# Tuning a nanobody against a Hymenobacter homeodomain-like protein

Our target is a homeodomain-like domain-containing protein from Hymenobacter, and the sequence we work with may be just one domain of it. The site of interest is largely helical, with some neighbouring loops, and it mixes hydrophobic, polar and charged side chains.

Here is the target: MVLTKSVHPDPGMEPLTREQQIEALRKNLTVADQEKICARHHIGRATYYRIIQAFDLKNKVMLDIVQLAEANKQAADQRAEQAAASLKKLL

And here is our starting binder, a nanobody of 121 residues: QVQLQESGGGLVQAGGSLRLSCAASGRTYIPNEMGWFRQAPGTEREFVAAIILLIRLPYYADSVKGRFTISIDKAKNTVYLQMNSLKPEDTAVYYCAAGRNLLDPTTPKYWGQGTQVTVSS

This is the structural model for those sequences.
């Protein structure tokens, strides 16, 4: 599929497609996280995916999912930064 | 520690437009959300707009929805607020904010020093 480019954005300012947004969330969520969300909100796996596809931040389950993915991303970034700092000490 | 620097404020006629910029600096912290609050004299600071950085998803206060657009340049760590169809009621000091959840008052936030926007009738 050929996408029409926006008139305005520089690299790094382009909006994400919905599919790219969902992928960003999934990269930062594990199966254990999915099970935790489902148990917390008493929903099944199909409903979990349906909520992500709807992308409605007024939905409290969707907000919980996004916040968990954000927390995971921040933790991963902090570990990567610490690892880089430790490597520099060895050089 | 994140440092936030706003720019782009000024005086504009009602119906006009302004674009605010907020540059974030600091190597050790990437916030989950960045956004804008505003405060007019004699009022409490109120939420305007924010963007969830992981998914670049904007959200807005009802009073500005449809008129204001938030965007981000991730390469420059800079968030923009395009303000169109400005009204005298939009007159305020606009503050950039960064944090984990901007609408949760219990989470800590980093604040800029503010930029004045004045909309004359």
């Amino acid at each position: 599929m050929v996408l029409t480019k926006s008139v305005h954005p520089d690299p790094g300012m382009e909006p994400l497609t919905r599919e790219q947004q969902i992928e960003a969330l999934r990269k930062n969520l594990t199966v254990a996280d999915q099970e935790k969300i489902c148990a917390r909100h008493h929903i099944g796996r199909a409903t979990y995916y349906r909520i992500i596809q709807a992308f409605d931040l007024k939905n409290k389950v969707m907000l919980d999912i996004v916040q968990l993915a954000e927390a995971n991303k921040q933790a991963a970034d902090q570990r990567a930064e610490q690892a880089a700092a430790s490597l520099k000490k060895l050089l | 520690q994140v440092q936030l620097q706003e720019s782009g404020g000024g005086l504009v006629q009602a119906g006009g437009s302004l674009r605010l910029s907020c540059a974030a600096s600091g190597r050790t912290y990437i916030p989950n959300e960045m956004g804008w609050f505003r405060q007019a004299p004699g009022t409490e600071r109120e939420f305007v707009a924010a963007i969830i950085l992981l998914i670049r998803l904007p959200y807005y206060a009802d009073s500005v929805k449809g008129r204001f657009t938030i965007s981000i340049d991730k390469a420059k760590n800079t968030v923009y607020l395009q303000m169109n169809s400005l009204k005298p009621e939009d007159t305020a000091v606009y503050y950039c904010a960064a944090g984990r959840n901007l609408l949760d008052p219990t989470t800590p936030k980093y604040w800029g020093q503010g930029t004045q926007v004045t909309v004359s009738s």

We number residues sequentially along each chain, without an antibody numbering scheme. Every structure and every effect we discuss is computed, and none is measured. Each variant is built on, and compared with, the best design so far, which we call the reference. We begin with a reference that the prediction cannot place on the target with confidence.

## 1. Leu54Ser

We start in the binder's CDR2 with Leu54Ser, and the predicted verdict is a loss. The mutation exchanges a branched hydrocarbon side chain for a small, polar one. Less hydrophobic surface to bury could be the cause, but neither design has a reliable pose, so we have no contacts to test that idea against. We keep the leucine.

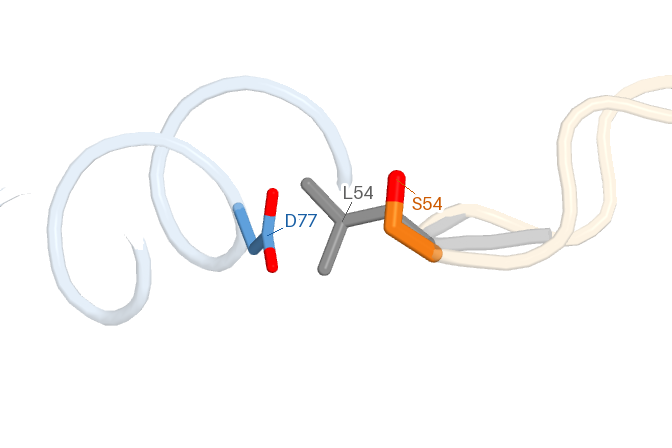
Leu54Ser near the target's Asp77, with the old binder laid onto the new pose, the old side chain in gray, the new one in orange and target residues in blue. Here and below, any dashes link polar atoms that lie close in one sampled model; the discussion ignores those that don't recur across predictions.

## 2. Ile55Arg

With Ile55Arg installed, we expect an inferior binder. One step along CDR2, a compact hydrophobic residue gives way to a long, positively charged one. Burying a charge is costly unless it finds a partner, though with the placement still uncertain, that is only a possible explanation. The reference stands.

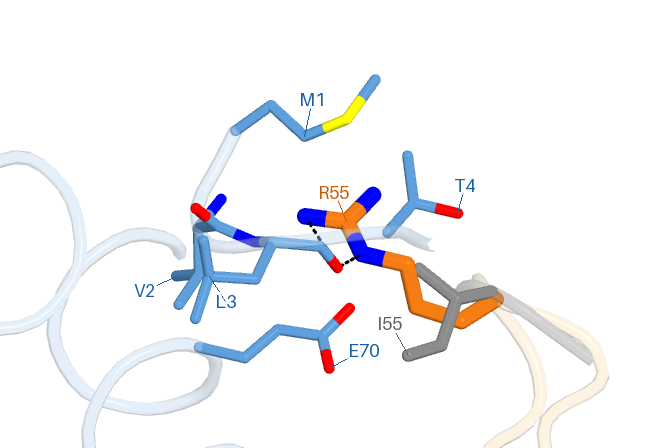
Ile55Arg with the target's Met1, Val2, Leu3, Thr4 and Glu70, the old binder laid onto the new pose.

## 3. Leu57Lys

There is reason to expect that Leu57Lys makes binding weaker. Again we have swapped a hydrophobic CDR2 side chain for a cation, and again there is no trustworthy pose before or after. We can suspect that this part of the loop dislikes positive charge, and we leave the mutation behind.

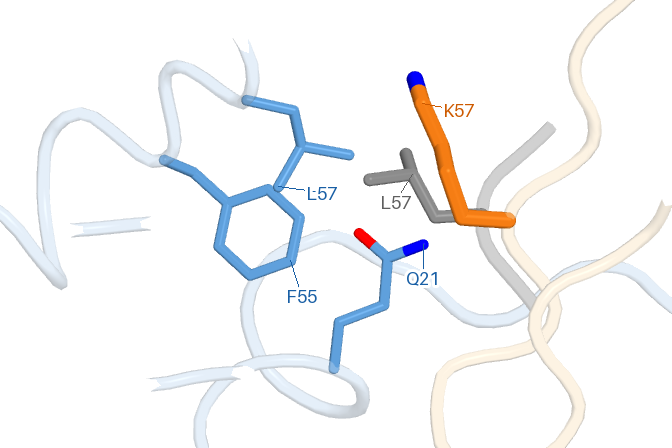
The binder's Leu57Lys beside the target's Gln21, Phe55 and Leu57.

## 4. Arg56Tyr

Arg56Tyr probably leaves the binder holding the target about as tightly as before. This time we remove a charge from CDR2 and put an aromatic ring in its place. The pose remains unresolved, but such a small response to so different a side chain suggests that little depends on this arginine at present. The reference is unchanged.

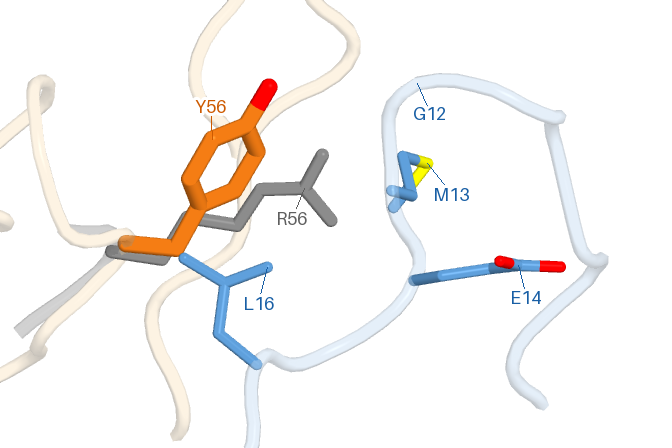
Arg56Tyr alongside the target's Gly12, Met13, Glu14 and Leu16.

## 5. Leu57Arg

Next is Leu57Arg: a worse binder, by prediction. Arginine spreads its charge over a flat group with more hydrogen-bond donors than lysine, yet it too falls short of leucine. We still lack dependable contacts, but the two results together suggest that the binder's position 57 is a poor home for a long cationic side chain. Leucine stays.

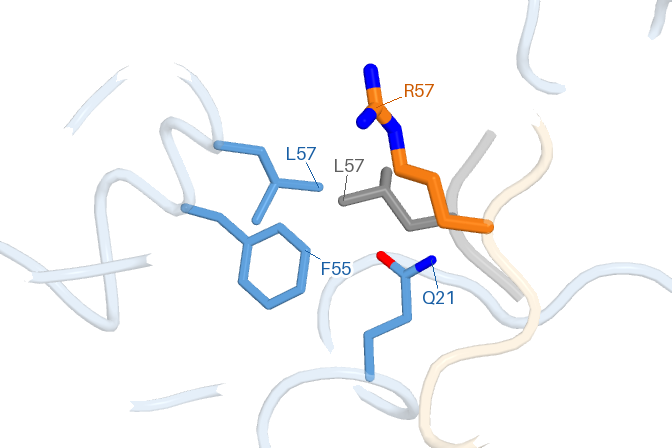
The binder's Leu57Arg with the target's Gln21, Phe55 and Leu57.

## 6. Leu54His/Arg56Asn

Given Leu54His/Arg56Asn, predicted binding drops. Both CDR2 positions now carry neutral or mostly neutral polar groups, and no credible pose emerges. Since serine at 54 was unfavorable while tyrosine at 56 was tolerated, losing the leucine is the natural suspect. This variant cannot separate the two mutations, however, and we take neither forward.

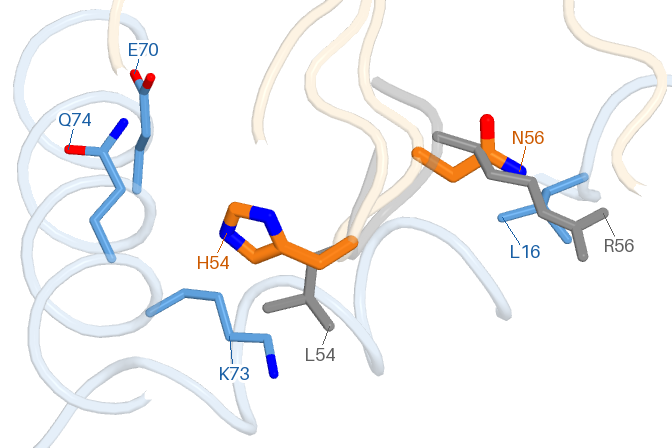
Leu54His/Arg56Asn with the target's Leu16, Glu70, Lys73 and Gln74, the old binder laid onto the new pose.

## 7. Arg56Thr

Now we evaluate Arg56Thr, and the computed verdict is neutral. Threonine is short, uncharged and branched close to the backbone, quite unlike either arginine or tyrosine. Position 56 therefore seems permissive, although the docking is too uncertain to tell us why. With nothing gained, we keep Arg56.

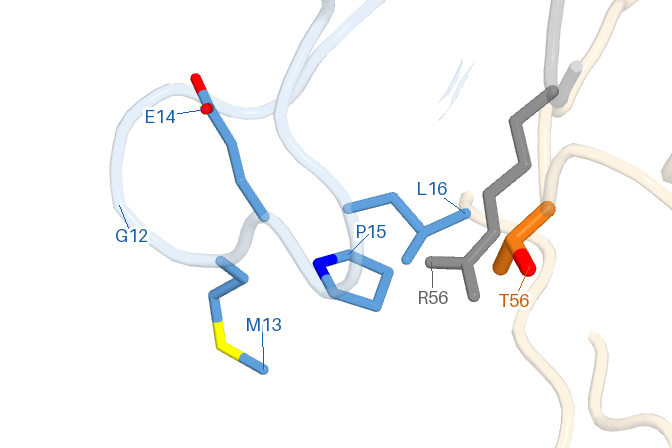
Arg56Thr next to the target's Gly12, Met13, Glu14, Pro15 and Leu16.

## 8. Thr28Phe/Arg56Gln

With Thr28Phe/Arg56Gln installed, the prediction is for a roughly equivalent binder. Here, unlike in the reference, we do get contacts to read. Phe28, in CDR1, rests against the target's Glu81, and Gln56, in CDR2, against the target's Leu16. Both look like modest surface packing, and together they bring no clear advantage, so the starting design remains our reference.

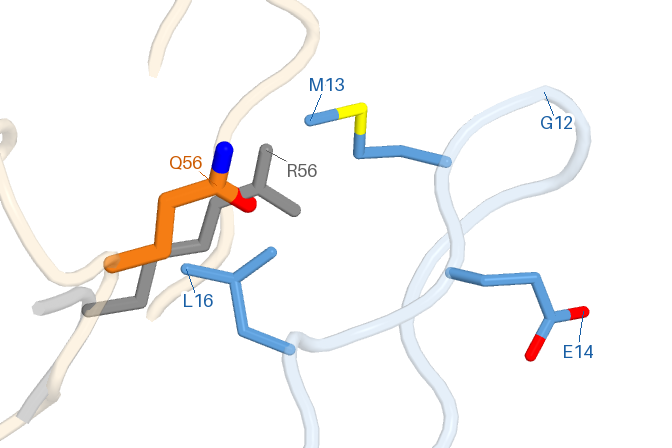
The Arg56Gln mutation of this pair, with the target's Gly12, Met13, Glu14 and Leu16.

## 9. Ile55Leu/Arg56Pro

We have reason to expect that Ile55Leu/Arg56Pro weakens binding. The first mutation only moves a branch point, whereas proline restricts the backbone and removes its hydrogen-bond donor. That could distort CDR2, even at a position that accepts other side chains. But the mutations come together and the pose is unreliable, so the cause stays open. We discard both.

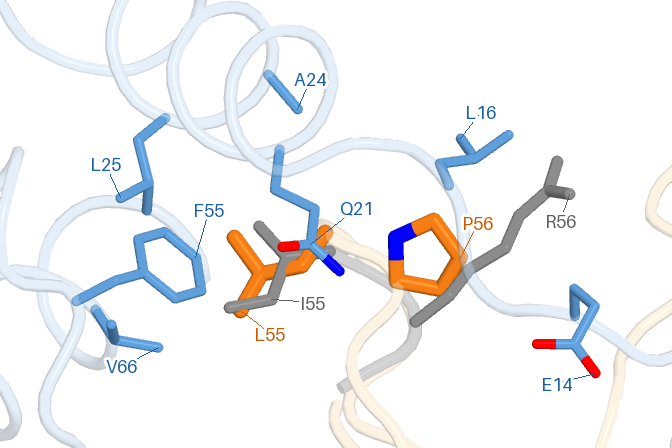
Ile55Leu/Arg56Pro among the target's Glu14, Leu16, Gln21, Ala24, Leu25, Phe55 and Val66.

## 10. Asn32Ser

Asn32Ser probably leaves the binder gripping the target more tightly. Where the reference had no settled pose, this variant places Ser32 of CDR1 against the target's Glu70, with a hydrogen bond to the target's Gln74. Those residues lie one helical turn apart, on the same face. Serine is shorter than asparagine, so it may let the loop approach that face while still offering a polar group. This variant becomes the reference.

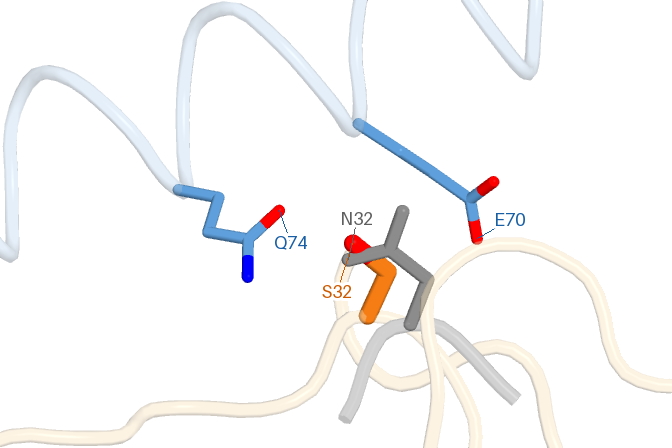
Asn32Ser with the target's Glu70 and Gln74.

## 11. Ile52Arg

Then comes Ile52Arg: a far better binder, according to the prediction. In the reference, Ile52 of CDR2 lies against the target's Val66 and Glu70, presenting only hydrocarbon to a carboxylate. Arginine keeps the packing on Val66 and forms a salt bridge with Glu70. Its aliphatic stem suits the one neighbour, and its charged tip suits the other.

Elsewhere, the binder's Glu33 no longer sits close to the target's Glu70, which should relieve some repulsion, while the binder's Ile30 loses its packing on the target's Asp77. The better charge match is the likely source of the gain. Our new reference carries both Ser32 and Arg52.

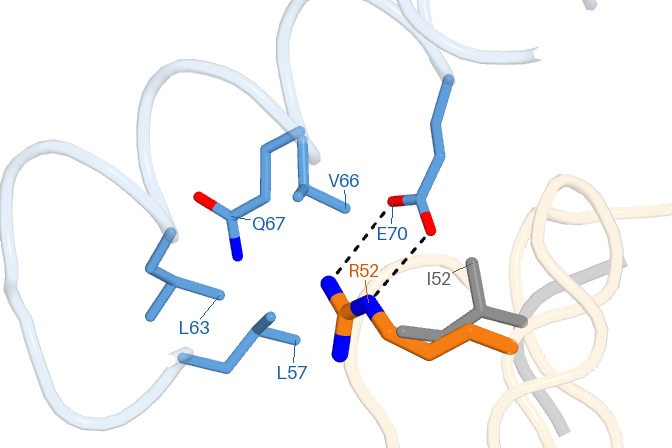
Ile52Arg with the target's Leu57, Leu63, Val66, Gln67 and Glu70.

## 12. Ile30Ser/Ile55Leu

Given Ile30Ser/Ile55Leu, modelled binding stays about level. In CDR1, Ile30 only grazes the target's Gln74. Ser30 packs against the target's Gln74 and Asp77, with a backbone hydrogen bond to the former and a hydrogen bond to the latter.

In CDR2, Leu55 preserves the isoleucine's backbone hydrogen bond to the target's Gln21 and its packing on Gln21, Leu25 and Val66. It gives up the target's Phe55, which the binder's Leu57 now touches instead. The mutations may offset each other, or each may matter little, since new hydrogen bonds often just replace bonds to water. We carry neither forward.

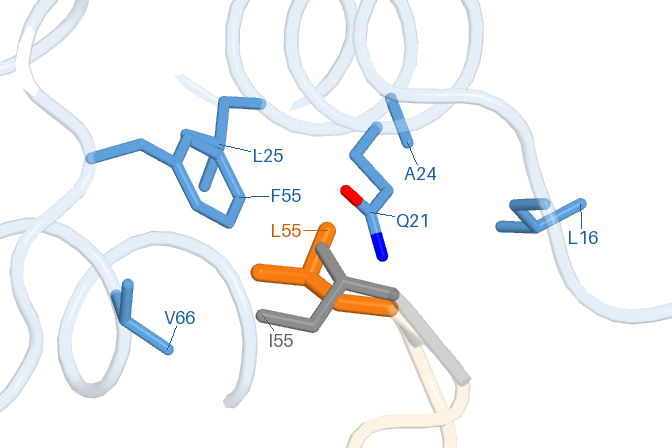
The Ile55Leu mutation of this pair, amid the target's Leu16, Gln21, Ala24, Leu25, Phe55 and Val66.

## 13. Leu54Tyr

We return to position 54 with Leu54Tyr, and the predicted verdict is a large loss. In the reference, Leu54 nestles against the target's Ala24, Ala69, Glu70 and Lys73. Tyrosine retains Glu70 and Lys73 but loses both alanines, and the whole pose shifts.

The binder's Leu57 picks up the target's Phe55, but Ser32 comes off the target's Glu70, and the binder's framework Asp73 leaves the target's Met13. We can infer that the alanines line a shallow hollow that fits leucine and cannot take a long, rigid ring. The reference holds.

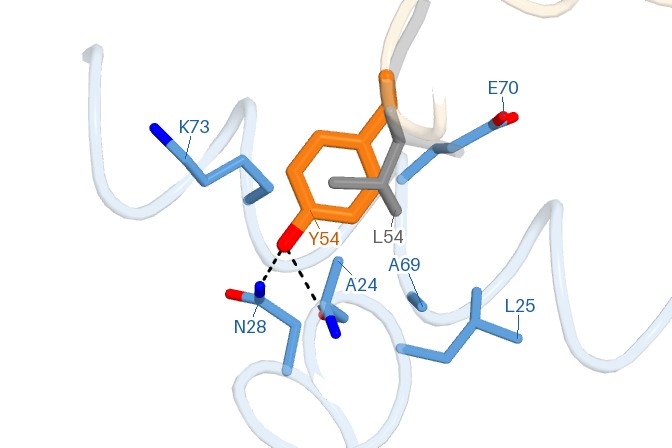
Leu54Tyr with the target's Ala24, Leu25, Asn28, Ala69, Glu70 and Lys73.

## 14. Leu54Trp

With Leu54Trp installed, we expect a far inferior binder. The leucine's well-defined seat gives way to a complex that can no longer be placed with confidence. Tryptophan has plenty of hydrophobic surface, so shape is the more plausible problem. Taken with the earlier serine result, this suggests a site that needs a nonpolar side chain of moderate size. We retain Leu54.

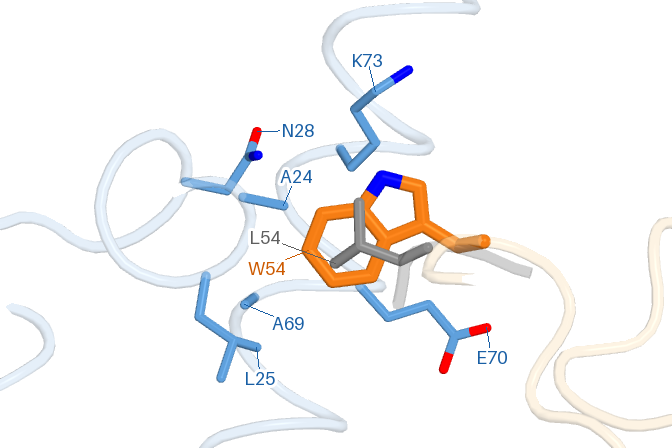
Leu54Trp with the target's Ala24, Leu25, Asn28, Ala69, Glu70 and Lys73.

## 15. Arg52Leu

There is reason to expect that Arg52Leu makes binding much weaker. The salt bridge to the target's Glu70 disappears, leucine only brushes Val66 and Glu70, and the pose moves. Both isoleucine and leucine now fall far behind arginine here, which supports the idea that position 52 needs reach and positive charge. Arg52 remains.

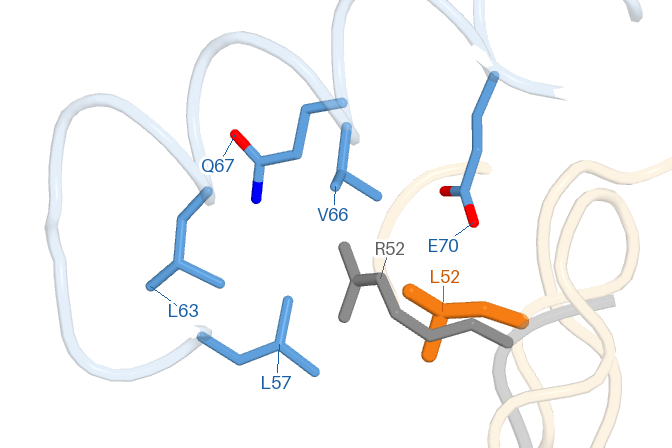
Arg52Leu with the target's Leu57, Leu63, Val66, Gln67 and Glu70.

## 16. Pro31Val/Arg100Asn

Pro31Val/Arg100Asn probably leaves the binder attached more tightly. In CDR1, valine makes only glancing contact with the target's Gln74, just as proline does. In CDR3, Arg100 has no consistent partner on the target, whereas Asn100 hydrogen-bonds to Gln74, a natural pairing of amides.

Farther away, the binder's Tyr29 gains a hydrogen bond to the target's Glu81, and Arg56 gains one to the backbone of the target's Gly12. The asparagine has the more visible role, but replacing proline may also let CDR1 settle differently, so we can credit only the pair. Both mutations enter the reference.

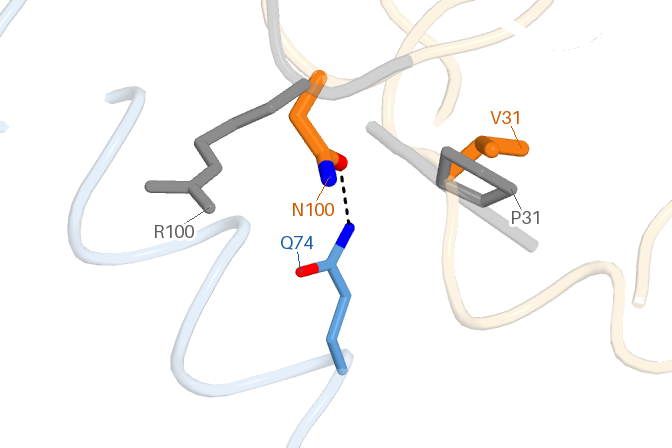
Pro31Val/Arg100Asn around the target's Gln74.

## 17. Ser32Tyr

Now Ser32Tyr: a worse binder, as modelled. Ser32 packs against the target's Glu70, and tyrosine extends that contact to Ala71 and Gln74. At the same time, the binder's Asn100 loses its hydrogen bond to Gln74. The ring may crowd this polar patch, so that broader contact comes at the expense of a specific interaction. That fits serine's advantage over the larger asparagine too, and we keep Ser32.

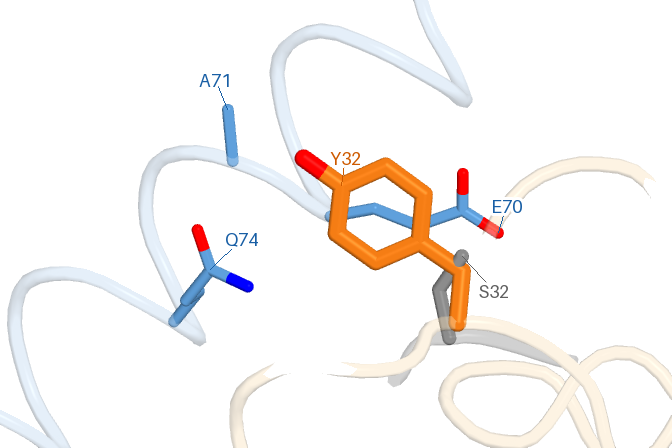
Ser32Tyr with the target's Glu70, Ala71 and Gln74.

## 18. Leu57His

Given Leu57His, predicted binding is essentially unchanged. The binder's Leu57 packs against a target residue that happens also to be Leu57, and histidine maintains that contact. A largely uncharged ring seems to serve where lysine and arginine did not, although those were tested on the starting design. The reference keeps its leucine.

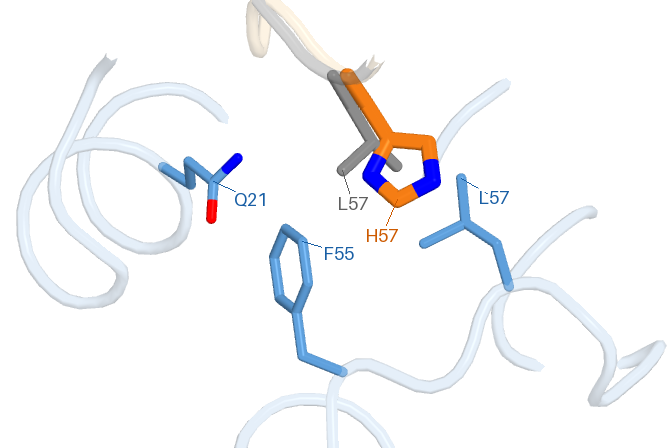
The binder's Leu57His beside the target's Gln21, Phe55 and Leu57.

## What the predictions favor

Our best design overall is variant 16, which differs from the start by Pro31Val/Asn32Ser/Ile52Arg/Arg100Asn. Its predicted binding is far better than that of the starting nanobody, and its interface is modelled with confidence.

Here is its sequence: QVQLQESGGGLVQAGGSLRLSCAASGRTYIVSEMGWFRQAPGTEREFVAAIRLLIRLPYYADSVKGRFTISIDKAKNTVYLQMNSLKPEDTAVYYCAAGNNLLDPTTPKYWGQGTQVTVSS

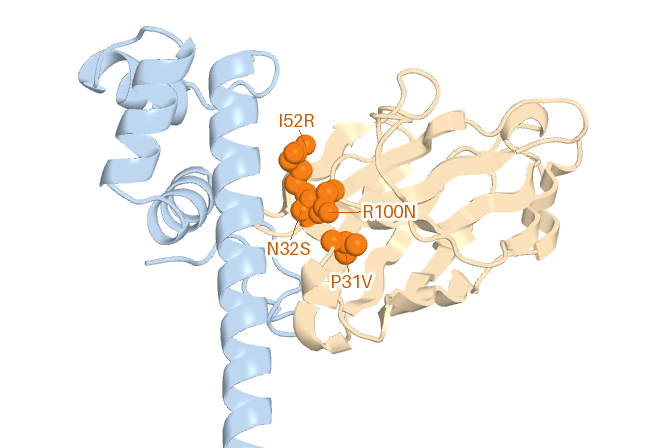
The whole final complex, with the target in pale blue, the binder in pale orange and the side chains that differ from the start as orange spheres.

So what does this target want? Above all, the predictions favor a CDR2 matched in charge and shape. Arg52 lies on the target's Val66 and pairs with Glu70, while Leu54 fits against the target's Ala24 and Ala69. A branched hydrophobic residue at 55 covers the target's Leu25, Phe55 and Val66, with its backbone bonded to Gln21. Arg56 reaches the backbone of the target's Gly12 and Glu14, though it appeared replaceable in the starting design. The binder's position 57 accepts leucine or histidine.

Around the target's Gln74, the predictions favor compact polar residues: serine at the binder's position 32, and asparagine at 100, tested only together with Val31. The backbone of the binder's Ile30 also bonds to Gln74. Farther along the helix, the target's Glu81 receives a salt bridge from Arg27 and a hydrogen bond from Tyr29, neither of which we varied. The framework's Asp73 and Tyr80 rest on the target's Met13, with Asp73 near the like-charged Asp10, also untested.

What the predictions disfavor is a purely aliphatic residue at the binder's position 52, serine or a large aromatic at 54, a bulky ring at 32 and, at least in the starting design, a cation at 55 or 57. Positive charge is predicted to help where it meets an acidic partner, and added bulk brings no benefit where it disturbs the fit.